# Substitutions in a nanobody against translation initiation factor IF-3

The target is translation initiation factor IF-3 from Actinomycetota, possibly just one domain of it.

Target sequence: MNDRIRAREVRLIGPEGEQIGIKPLPEALLMAREQGLDLVEVAAKSNPPVCRVMDYGKYKYEAAQRDKESRKKATHVTVKEMKYRPKIGIGDFNTKTSKVEAFLLDGNKVKVTIMFRGREMQHPELGRNILERVAEAVVHAGAVEVYPKQDGRNMIMVLGPDKKAQAAWRAEQEAAAEAAAAVEAAEAEAAKAAEKPVEATPAEATPAEATQD

Starting nanobody: QVQLVESGGGLVQAGGSLRLSCAASERTFRLFIMGWFRQAPGKEREFVAAIKMISEKTDYADSVKGRFTISRDNNKNTISLQMNSLKPEDTAVYYCAARPRYSKDIREYEADHWGQGTQVTVSS

Co-folded model of the target and the binder:
């Protein structure tokens, strides 16, 4: 910045991004000072170095805010919980499992908990079967990180987001959608060809092609 | 990149017991099915036992039912095969196998990963 720049000439960029050209360093410094601004090296490894006239304090503040905002937008690794009963009905199972899928697609880990009551605790295999069904249903979104473990009256499995599986599945859906669109377009084009073969021959062709069965 | 490491093979007298273990090196993702196959010299590799890692459902070849028990370690991609009442016919190289993807049929798929094998020899 300013007097710390070690070059005889610089490629000068104005405060609004205009390319001014190659200038001697003293002239570039004078131009910045006359505008009440700073001369900042933005590409020091170039020859000549690229420098921009700017308010460095404002630039630094805005860069820090963007970096802070980018860190806030970074995916938080949080653990969501979804609870199931051993005797869960299919409707409730599908509803809860869809939420598990959504959590995984959002980048969260999911703690899947089977809540046993009374005599159900004598049948842990029922809980493991449900956890297997959940893992199967969301295989495109997540993978098992912790196998089912009994913890008192609860059985707990942990699923983590599987970004490779998600990317592969999304690509598969996009390819299928493109293929379906191509088939639709080909069918529409074939229908047009069949509907209006030639307007240049208005001869005795029956005008009611749709009415001939 | 899943690597499978077997241990516990060796020489044993007929009627004796051995316990095989297999551990997977990959720890980020858990496996859905793990199991054991074996191959005697000049024979085709044959299914021995498998376990679904989440549900712990098992399946066994008829020739080993009642004598062999497959089990899963609680918190690891690790399985064991307890082999009791061993016979000379059980002599083979035992291979650990694993499949990271779900399948409803525990034995009718190709395993995606194989160990290097461990020798089991049963002498009369």
């Amino acid at each position: 910045m300013n007097d710390r720049i070690r070059a005889r000439e610089v490629r000068l960029i104005g405060p609004e991004g205009e390319q001014i050209g190659i200038k001697p360093l003293p002239e570039a410094l004078l131009m910045a000072r006359e505008q009440g601004l700073d001369l900042v090296e933005v590409a020091a490894k170039s020859n000549p170095p690229v420098c921009r006239v700017m308010d460095y304090g404002k630039y630094k503040y805005e860069a820090a805010q963007r970096d802070k905002e980018s860190r806030k937008k970074a995916t938080h690794v949080t653990v969501k919980e979804m609870k199931y009963r051993p005797k869960i009905g299919i409707g409730d199972f599908n509803t809860k499992t869809s939420k598990v899928e959504a959590f995984l697609l959002d980048g969260n880990k999911v703690k899947v908990t089977i809540m046993f009551r009374g005599r159900e605790m004598q049948h842990p295999e029922l809980g493991r079967n449900i956890l297997e069904r959940v893992a199967e249903a969301v295989v495109h979104a997540g993978a098992v990180e912790v196998y089912p473990k009994q913890d008192g009256r609860n059985m707990i499995m942990v699923l983590g987001p599987d970004k490779k599986a998600q990317a592969a599945w999304r690509a598969e859906q996009e390819a299928a959608a493109e293929a379906a669109a191509a088939v639709e377009a080909a069918e529409a084009e074939a229908a047009k060809a069949a509907e209006k073969p030639v307007e240049a021959t208005p001869a005795e062709a029956t005008p009611a092609e749709a009415t001939q069965d | 990149q899943v690597q499978l490491v077997e241990s516990g093979g060796g020489l044993v007298q007929a009627g004796g017991s051995l316990r095989l273990s297999c551990a997977a090196s990959e720890r980020t993702f858990r496996l859905f099915i793990m199991g054991w196959f074996r191959q005697a010299p000049g024979k085709e590799r044959e299914f021995v036992a498998a376990i679904k890692m989440i549900s712990e459902k098992t399946d066994y070849a008829d020739s080993v039912k009642g004598r062999f028990t497959i089990s899963r370690d609680n918190n690891k991609n690790t399985i064991s095969l307890q082999m009791n009442s061993l016979k000379p016919e059980d002599t083979a190289v035992y291979y650990c196998a694993a499949r990271p993807r779900y399948s409803k049929d525990i034995r009718e798929y190709e395993a995606d990963h194989w160990g290097q094998g461990t020798q089991v020899t049963v002498s009369s």

All structures here come from modelling, and each effect on binding is a prediction from scoring them, not a measurement. Numbering is sequential along each chain, not by an antibody scheme. The nanobody ends at 124, so higher numbers always belong to the target.

The site combines a charged helix (Arg128, Glu132, Glu136) with a more hydrophobic patch (Leu131, Val139, Val144, Tyr147, Pro148). The starting nanobody's CDR2 spans both, while CDR1 lies along the patch and CDR3 reaches the helix. Each mutant is compared with the working design, the best so far.

## E56G/K104G

Binder Glu56 packs against target Arg128 and forms a salt bridge with it, while Lys104 has no stable contact. The modelled interface deteriorates. Neither glycine engages the target, and framework Arg72 and Asn77 lose Tyr147, leaving Arg72 near the like-charged Arg128. The missing salt bridge is a likely cause, though the two substitutions are not separated.

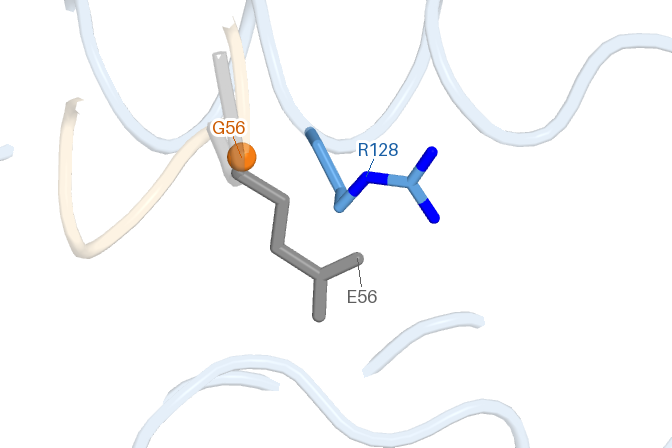
E56G beside target Arg128, with the old side chain gray, the new one orange and target residues blue. Here and below, any dashes link polar atoms that lie close in one sampled model; some don't hold up in repeat predictions, and the text doesn't count them.

## Y102F/E108Y

In CDR3, Tyr102 lies against target Glu132 and Glu136 and hydrogen-bonds to the latter; Glu108 makes no lasting contact. Predicted affinity holds level, and the pair is not kept. Phe102 touches Ala135, Glu136 and Val139, while Tyr108 stays unengaged. Nonpolar packing may offset the lost hydrogen bond.

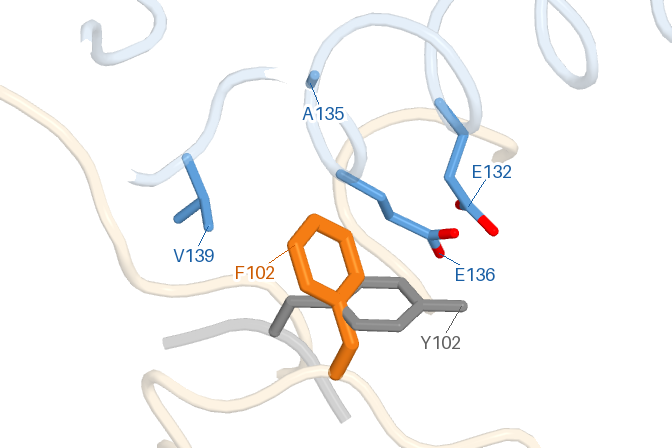
Y102F with target Glu132, Ala135, Glu136 and Val139.

## I54W

Ile54 of CDR2 nestles among target Leu131, Glu132, Val144, Tyr147 and Pro148. With tryptophan, predicted affinity falls sharply. The nanobody can no longer be placed reliably, which suggests that the indole is too large for this pocket.

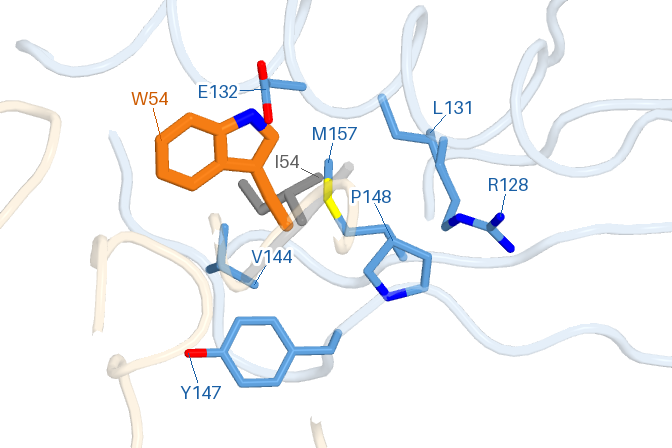
I54W laid onto the earlier design's pose, among target Leu131, Glu132, Val144 and Tyr147.

## S55A

Binder Ser55 makes backbone hydrogen bonds with target Arg128 and Glu132, and its side chain also bonds to Glu132. The modelled interface is about as good with alanine, so serine stays. Ala55 retains the Arg128 bond and packing against Glu132, while binder Phe32 picks up Ala135. The hydroxyl appears dispensable.

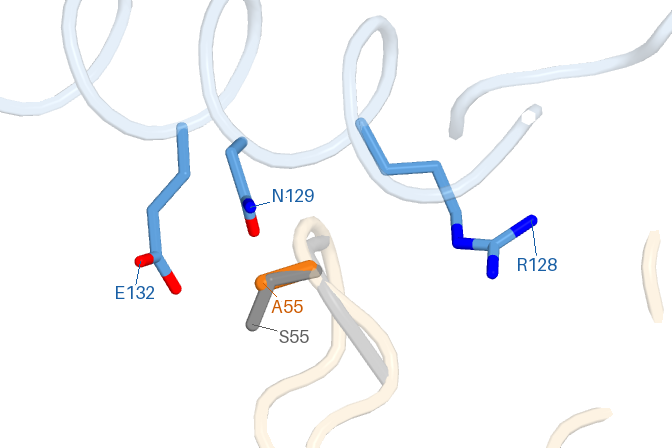
S55A with target Arg128, Asn129 and Glu132.

## R30S

Arg30 in CDR1 has no consistent partner on the target. The modelled interface improves, and R30S enters the working design. Ser30 rests against target Ala143, so a short side chain probably settles beside this strand more easily than a long, charged one.

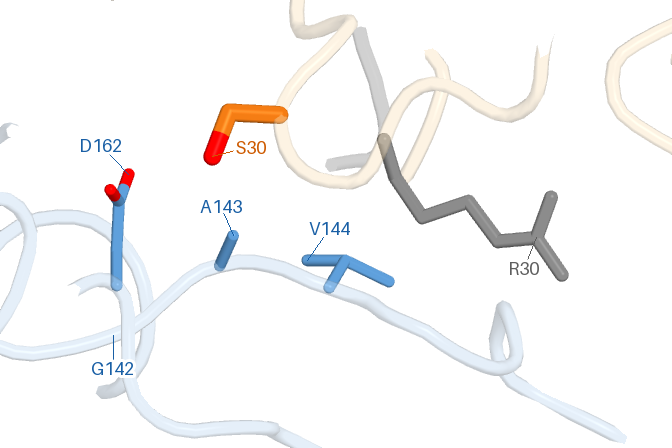
R30S near target Gly142, Ala143 and Val144, with the old binder laid onto the new pose.

## I54L/S55H

Binder Ile54 fills its pocket, now reaching target Met157 too, and Ser55 bonds to Arg128 and Glu132. Predicted affinity falls steeply. No trustworthy pose emerges, so new contacts cannot be read. Altered branching at 54, a ring crowding the helix at 55, or both could be responsible.

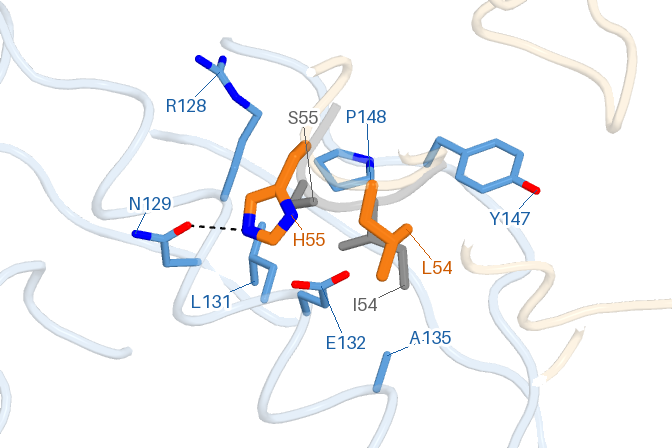
I54L/S55H with target Arg128, Leu131, Glu132 and Tyr147.

## Y102F

In the current working design, Tyr102 leans on target Glu132 and Glu136 without a hydrogen bond. Removing its hydroxyl leaves predicted affinity essentially unchanged, and tyrosine is retained. Phe102 touches the same glutamates, suggesting that the hydroxyl adds little here.

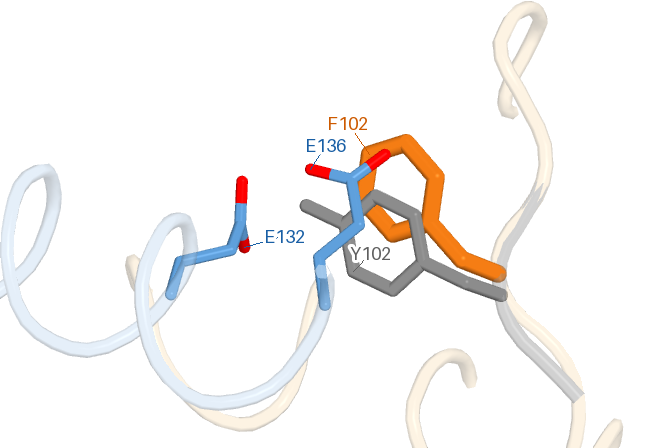
Y102F beside target Glu132 and Glu136.

## F29V

Phe29 of CDR1 now only grazes target Ala143 and Val144. The modelled interface neither improves nor deteriorates, and the mutant is set aside. Val29 has no persistent contact, so the ring seems to contribute little at this edge.

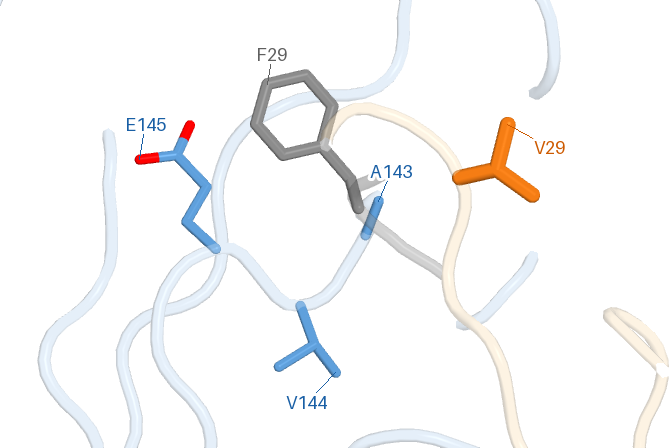
F29V near target Ala143, Val144 and Glu145.

## M53Y

Met53 in CDR2 lies against the ring of target Tyr147. The modelled interface deteriorates badly. Tyr53 still meets Tyr147, but the nanobody shifts: Ile54 loses Met157 and Ser55 loses its backbone bond with Arg128, although Lys52 gains a salt bridge to Glu132. A rigid ring probably cannot fit where flexible methionine does without displacing the loop.

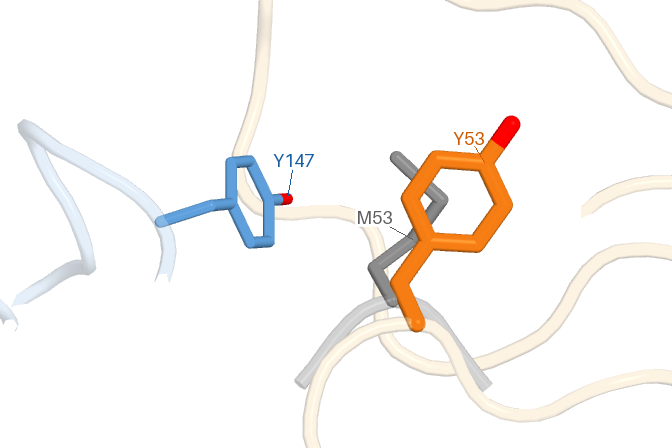
M53Y against target Tyr147.

## I54L

This mutant changes only binder Ile54, which touches target Leu131, Glu132, Val144, Tyr147, Pro148 and Met157. Predicted affinity falls. Leucine misses Leu131 and Met157, and neighbouring Ser55 loses its backbone bond with Glu132. Since the two side chains are isomers, the pocket seems to select for shape as well as hydrophobicity. The larger drop with I54L/S55H suggests that histidine adds harm of its own.

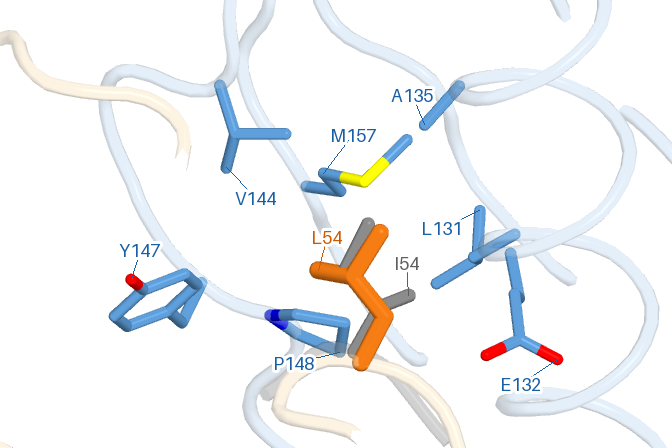
I54L among target Leu131, Val144, Tyr147, Pro148 and Met157.

## Y102N

The ring of binder Tyr102 sits against target Glu132 and Glu136. Predicted affinity rises with asparagine, and Y102N joins R30S in the working design. Asn102 hydrogen-bonds to both glutamates, and binder Lys52 gains a salt bridge to Glu132. A compact amide donor likely suits two carboxylates better than an aromatic ring does.

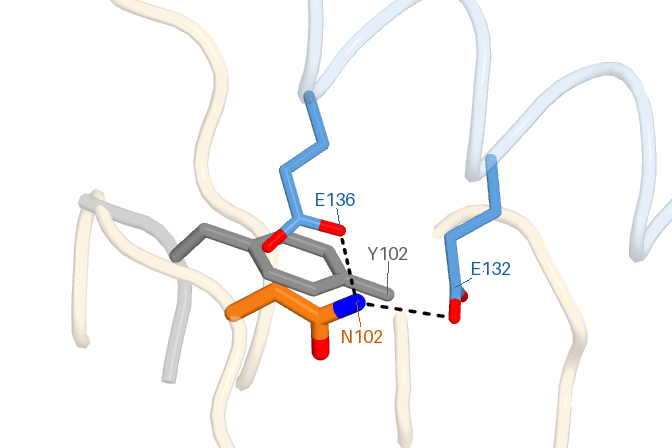
Y102N with target Glu132 and Glu136.

## Y109W

Tyr109 in CDR3 makes no regular contact with the target. Predicted affinity hardly moves, so the working design stands. Trp109 also stays off the target, which probably explains the indifference, although framework Asn77 loses its packing against Tyr147.

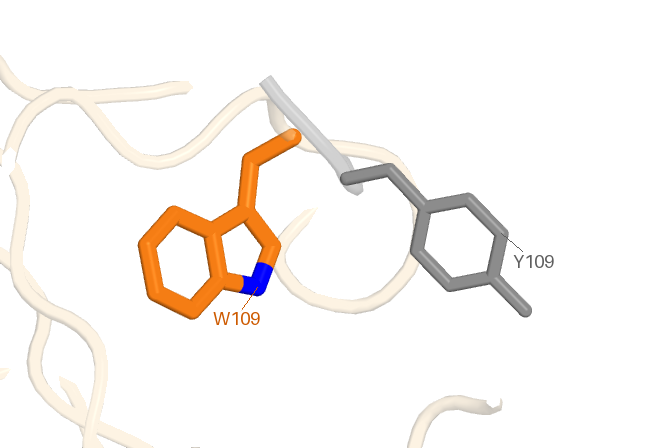
Y109W with the old binder laid onto the new pose and no target residue near enough to draw.

## S30I/K52N

Binder Ser30 now hydrogen-bonds to the backbone of target Val144, and Lys52 pairs with Glu132. The modelled interface deteriorates severely. Ile30 spreads over Ala135, Val139 and Gly142 through Val144, but lacks serine's hydroxyl. Asn52 offers Glu132 a hydrogen bond in place of the salt bridge, while Ile54 loses Val144 and Ser55 loses its bonds to Glu132. Extra packing apparently cannot repay these losses, though neither substitution can be blamed alone.

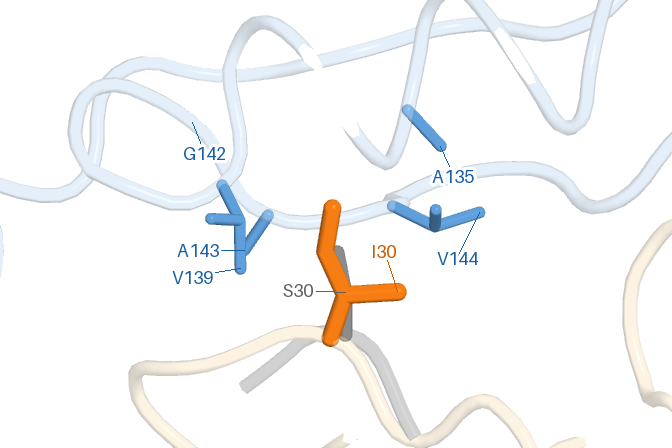
S30I with target Ala135, Val139, Gly142, Ala143 and Val144.

## L31I

Leu31 in CDR1 just brushes target Tyr147. The modelled interface is much the same, and leucine stays. Ile31 makes an equally faint contact, so branching probably matters little in so loosely packed a position.

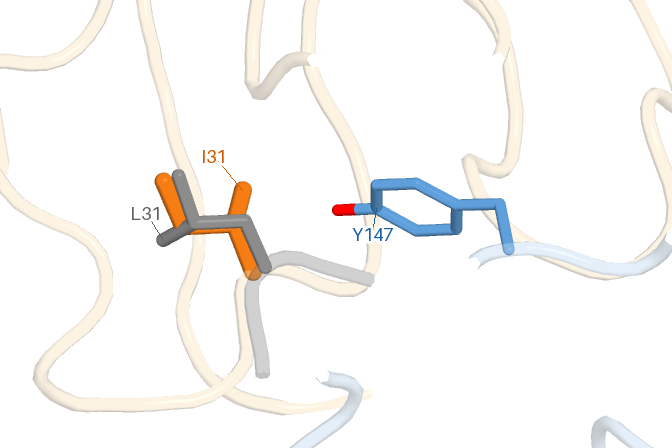
L31I beside target Tyr147.

## K57R

Lys57 of CDR2 is marginally in contact with target Asn129. Predicted affinity shows no real change, and the substitution is not carried forward. Arginine keeps both the charge and the glancing contact, apparently finding no use for its extra hydrogen-bond donors.

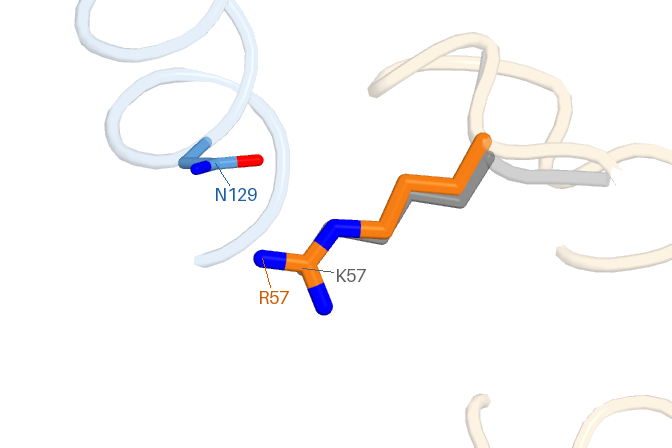
K57R beside target Asn129.

## R99S/Y109W

Neither Arg99 nor Tyr109 in CDR3 holds a contact with the target. The modelled interface improves, and both substitutions enter the working design. The new residues also stay off the target, while Asn102 gains packing against Glu132 and Asn77 loses it against Tyr147. Because Y109W alone is neutral, the gain points to R99S, by itself or together with Trp109. An effect on loop shape is possible, but the contacts do not establish a cause.

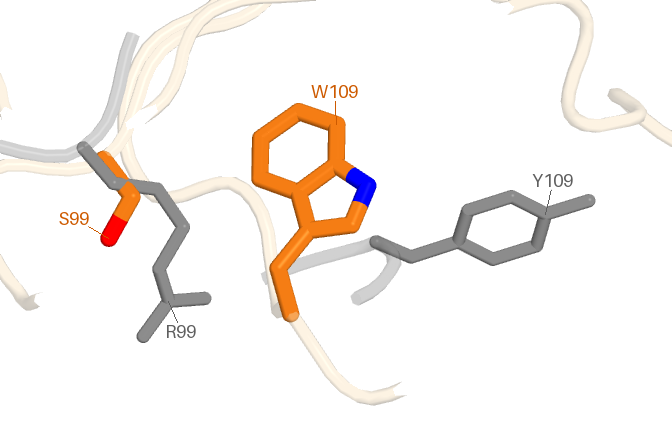
R99S/Y109W, with no target residue close enough to draw.

## N102F

Binder Asn102 both packs against and hydrogen-bonds to target Glu132 and Glu136. Predicted affinity falls with phenylalanine. The ring preserves the packing but makes neither bond, supporting the idea that polar contacts are what asparagine adds.

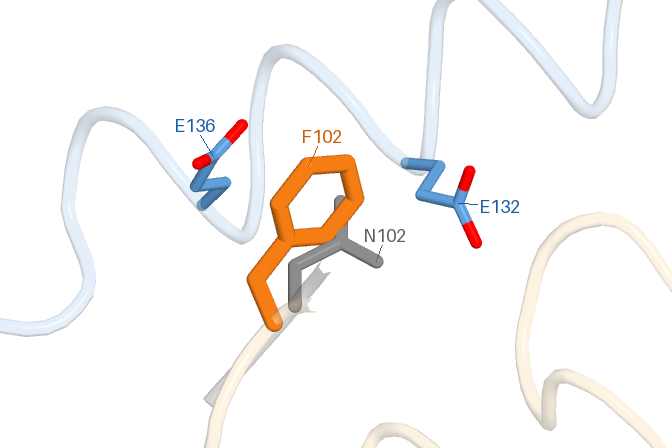
N102F with target Glu132 and Glu136.

## N102I

Here isoleucine replaces the same binder Asn102 that bridges target Glu132 and Glu136. The modelled interface deteriorates, so asparagine stays. Ile102 touches only Glu136. New backbone hydrogen bonds, linking binder Leu31 to Tyr147 and Arg72 to Pro148, apparently do not compensate for putting a nonpolar group beside the carboxylates.

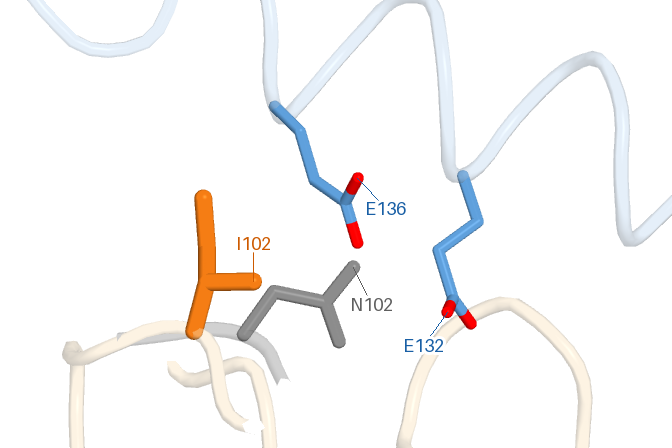
N102I with target Glu132 and Glu136.

## The design with R30S/R99S/Y102N/Y109W

The best design overall carries these four substitutions. Its predicted affinity is far above that of the starting nanobody, and its interface is modelled with confidence.

Final sequence: QVQLVESGGGLVQAGGSLRLSCAASERTFSLFIMGWFRQAPGKEREFVAAIKMISEKTDYADSVKGRFTISRDNNKNTISLQMNSLKPEDTAVYYCAASPRNSKDIREWEADHWGQGTQVTVSS

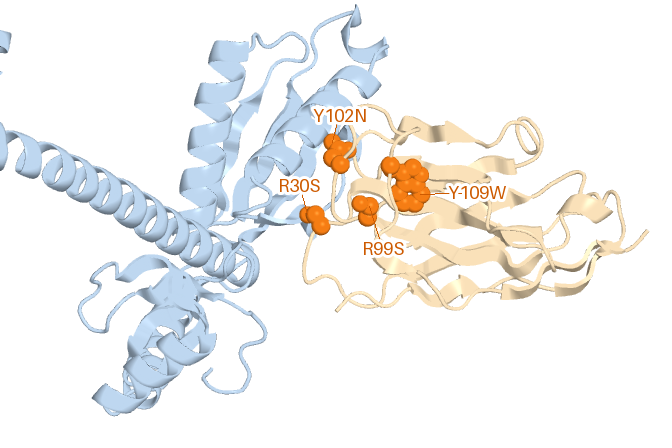
The final complex, with the target pale blue, the binder pale orange and the side chains that differ from the start as orange spheres.

## What this target wants from a binder

The predictions favor a closely fitted CDR2, with isoleucine at 54 in the hydrophobic pocket and flexible methionine at 53 against target Tyr147. Around them go complementary charges, binder Lys52 for Glu132 and Glu56 for Arg128, and a small residue at 55, either serine or alanine. Binder Phe32 and Arg72 add packing, though neither is varied here.

On the flanks, the models prefer small polar side chains: serine at 30 for the backbone of target Val144, and asparagine at 102 for Glu132 and Glu136. Serine at 99, alongside Trp109, seems to help indirectly. Binder positions 29, 31 and 57 tolerate the substitutions tried without benefiting.

The predictions argue against bulky rings at 53 or 54, even leucine at 54 (especially with histidine at 55), and aromatic or aliphatic residues at 102. Both double mutants that remove a CDR2 salt bridge also lower predicted affinity, so those charge pairs are best preserved.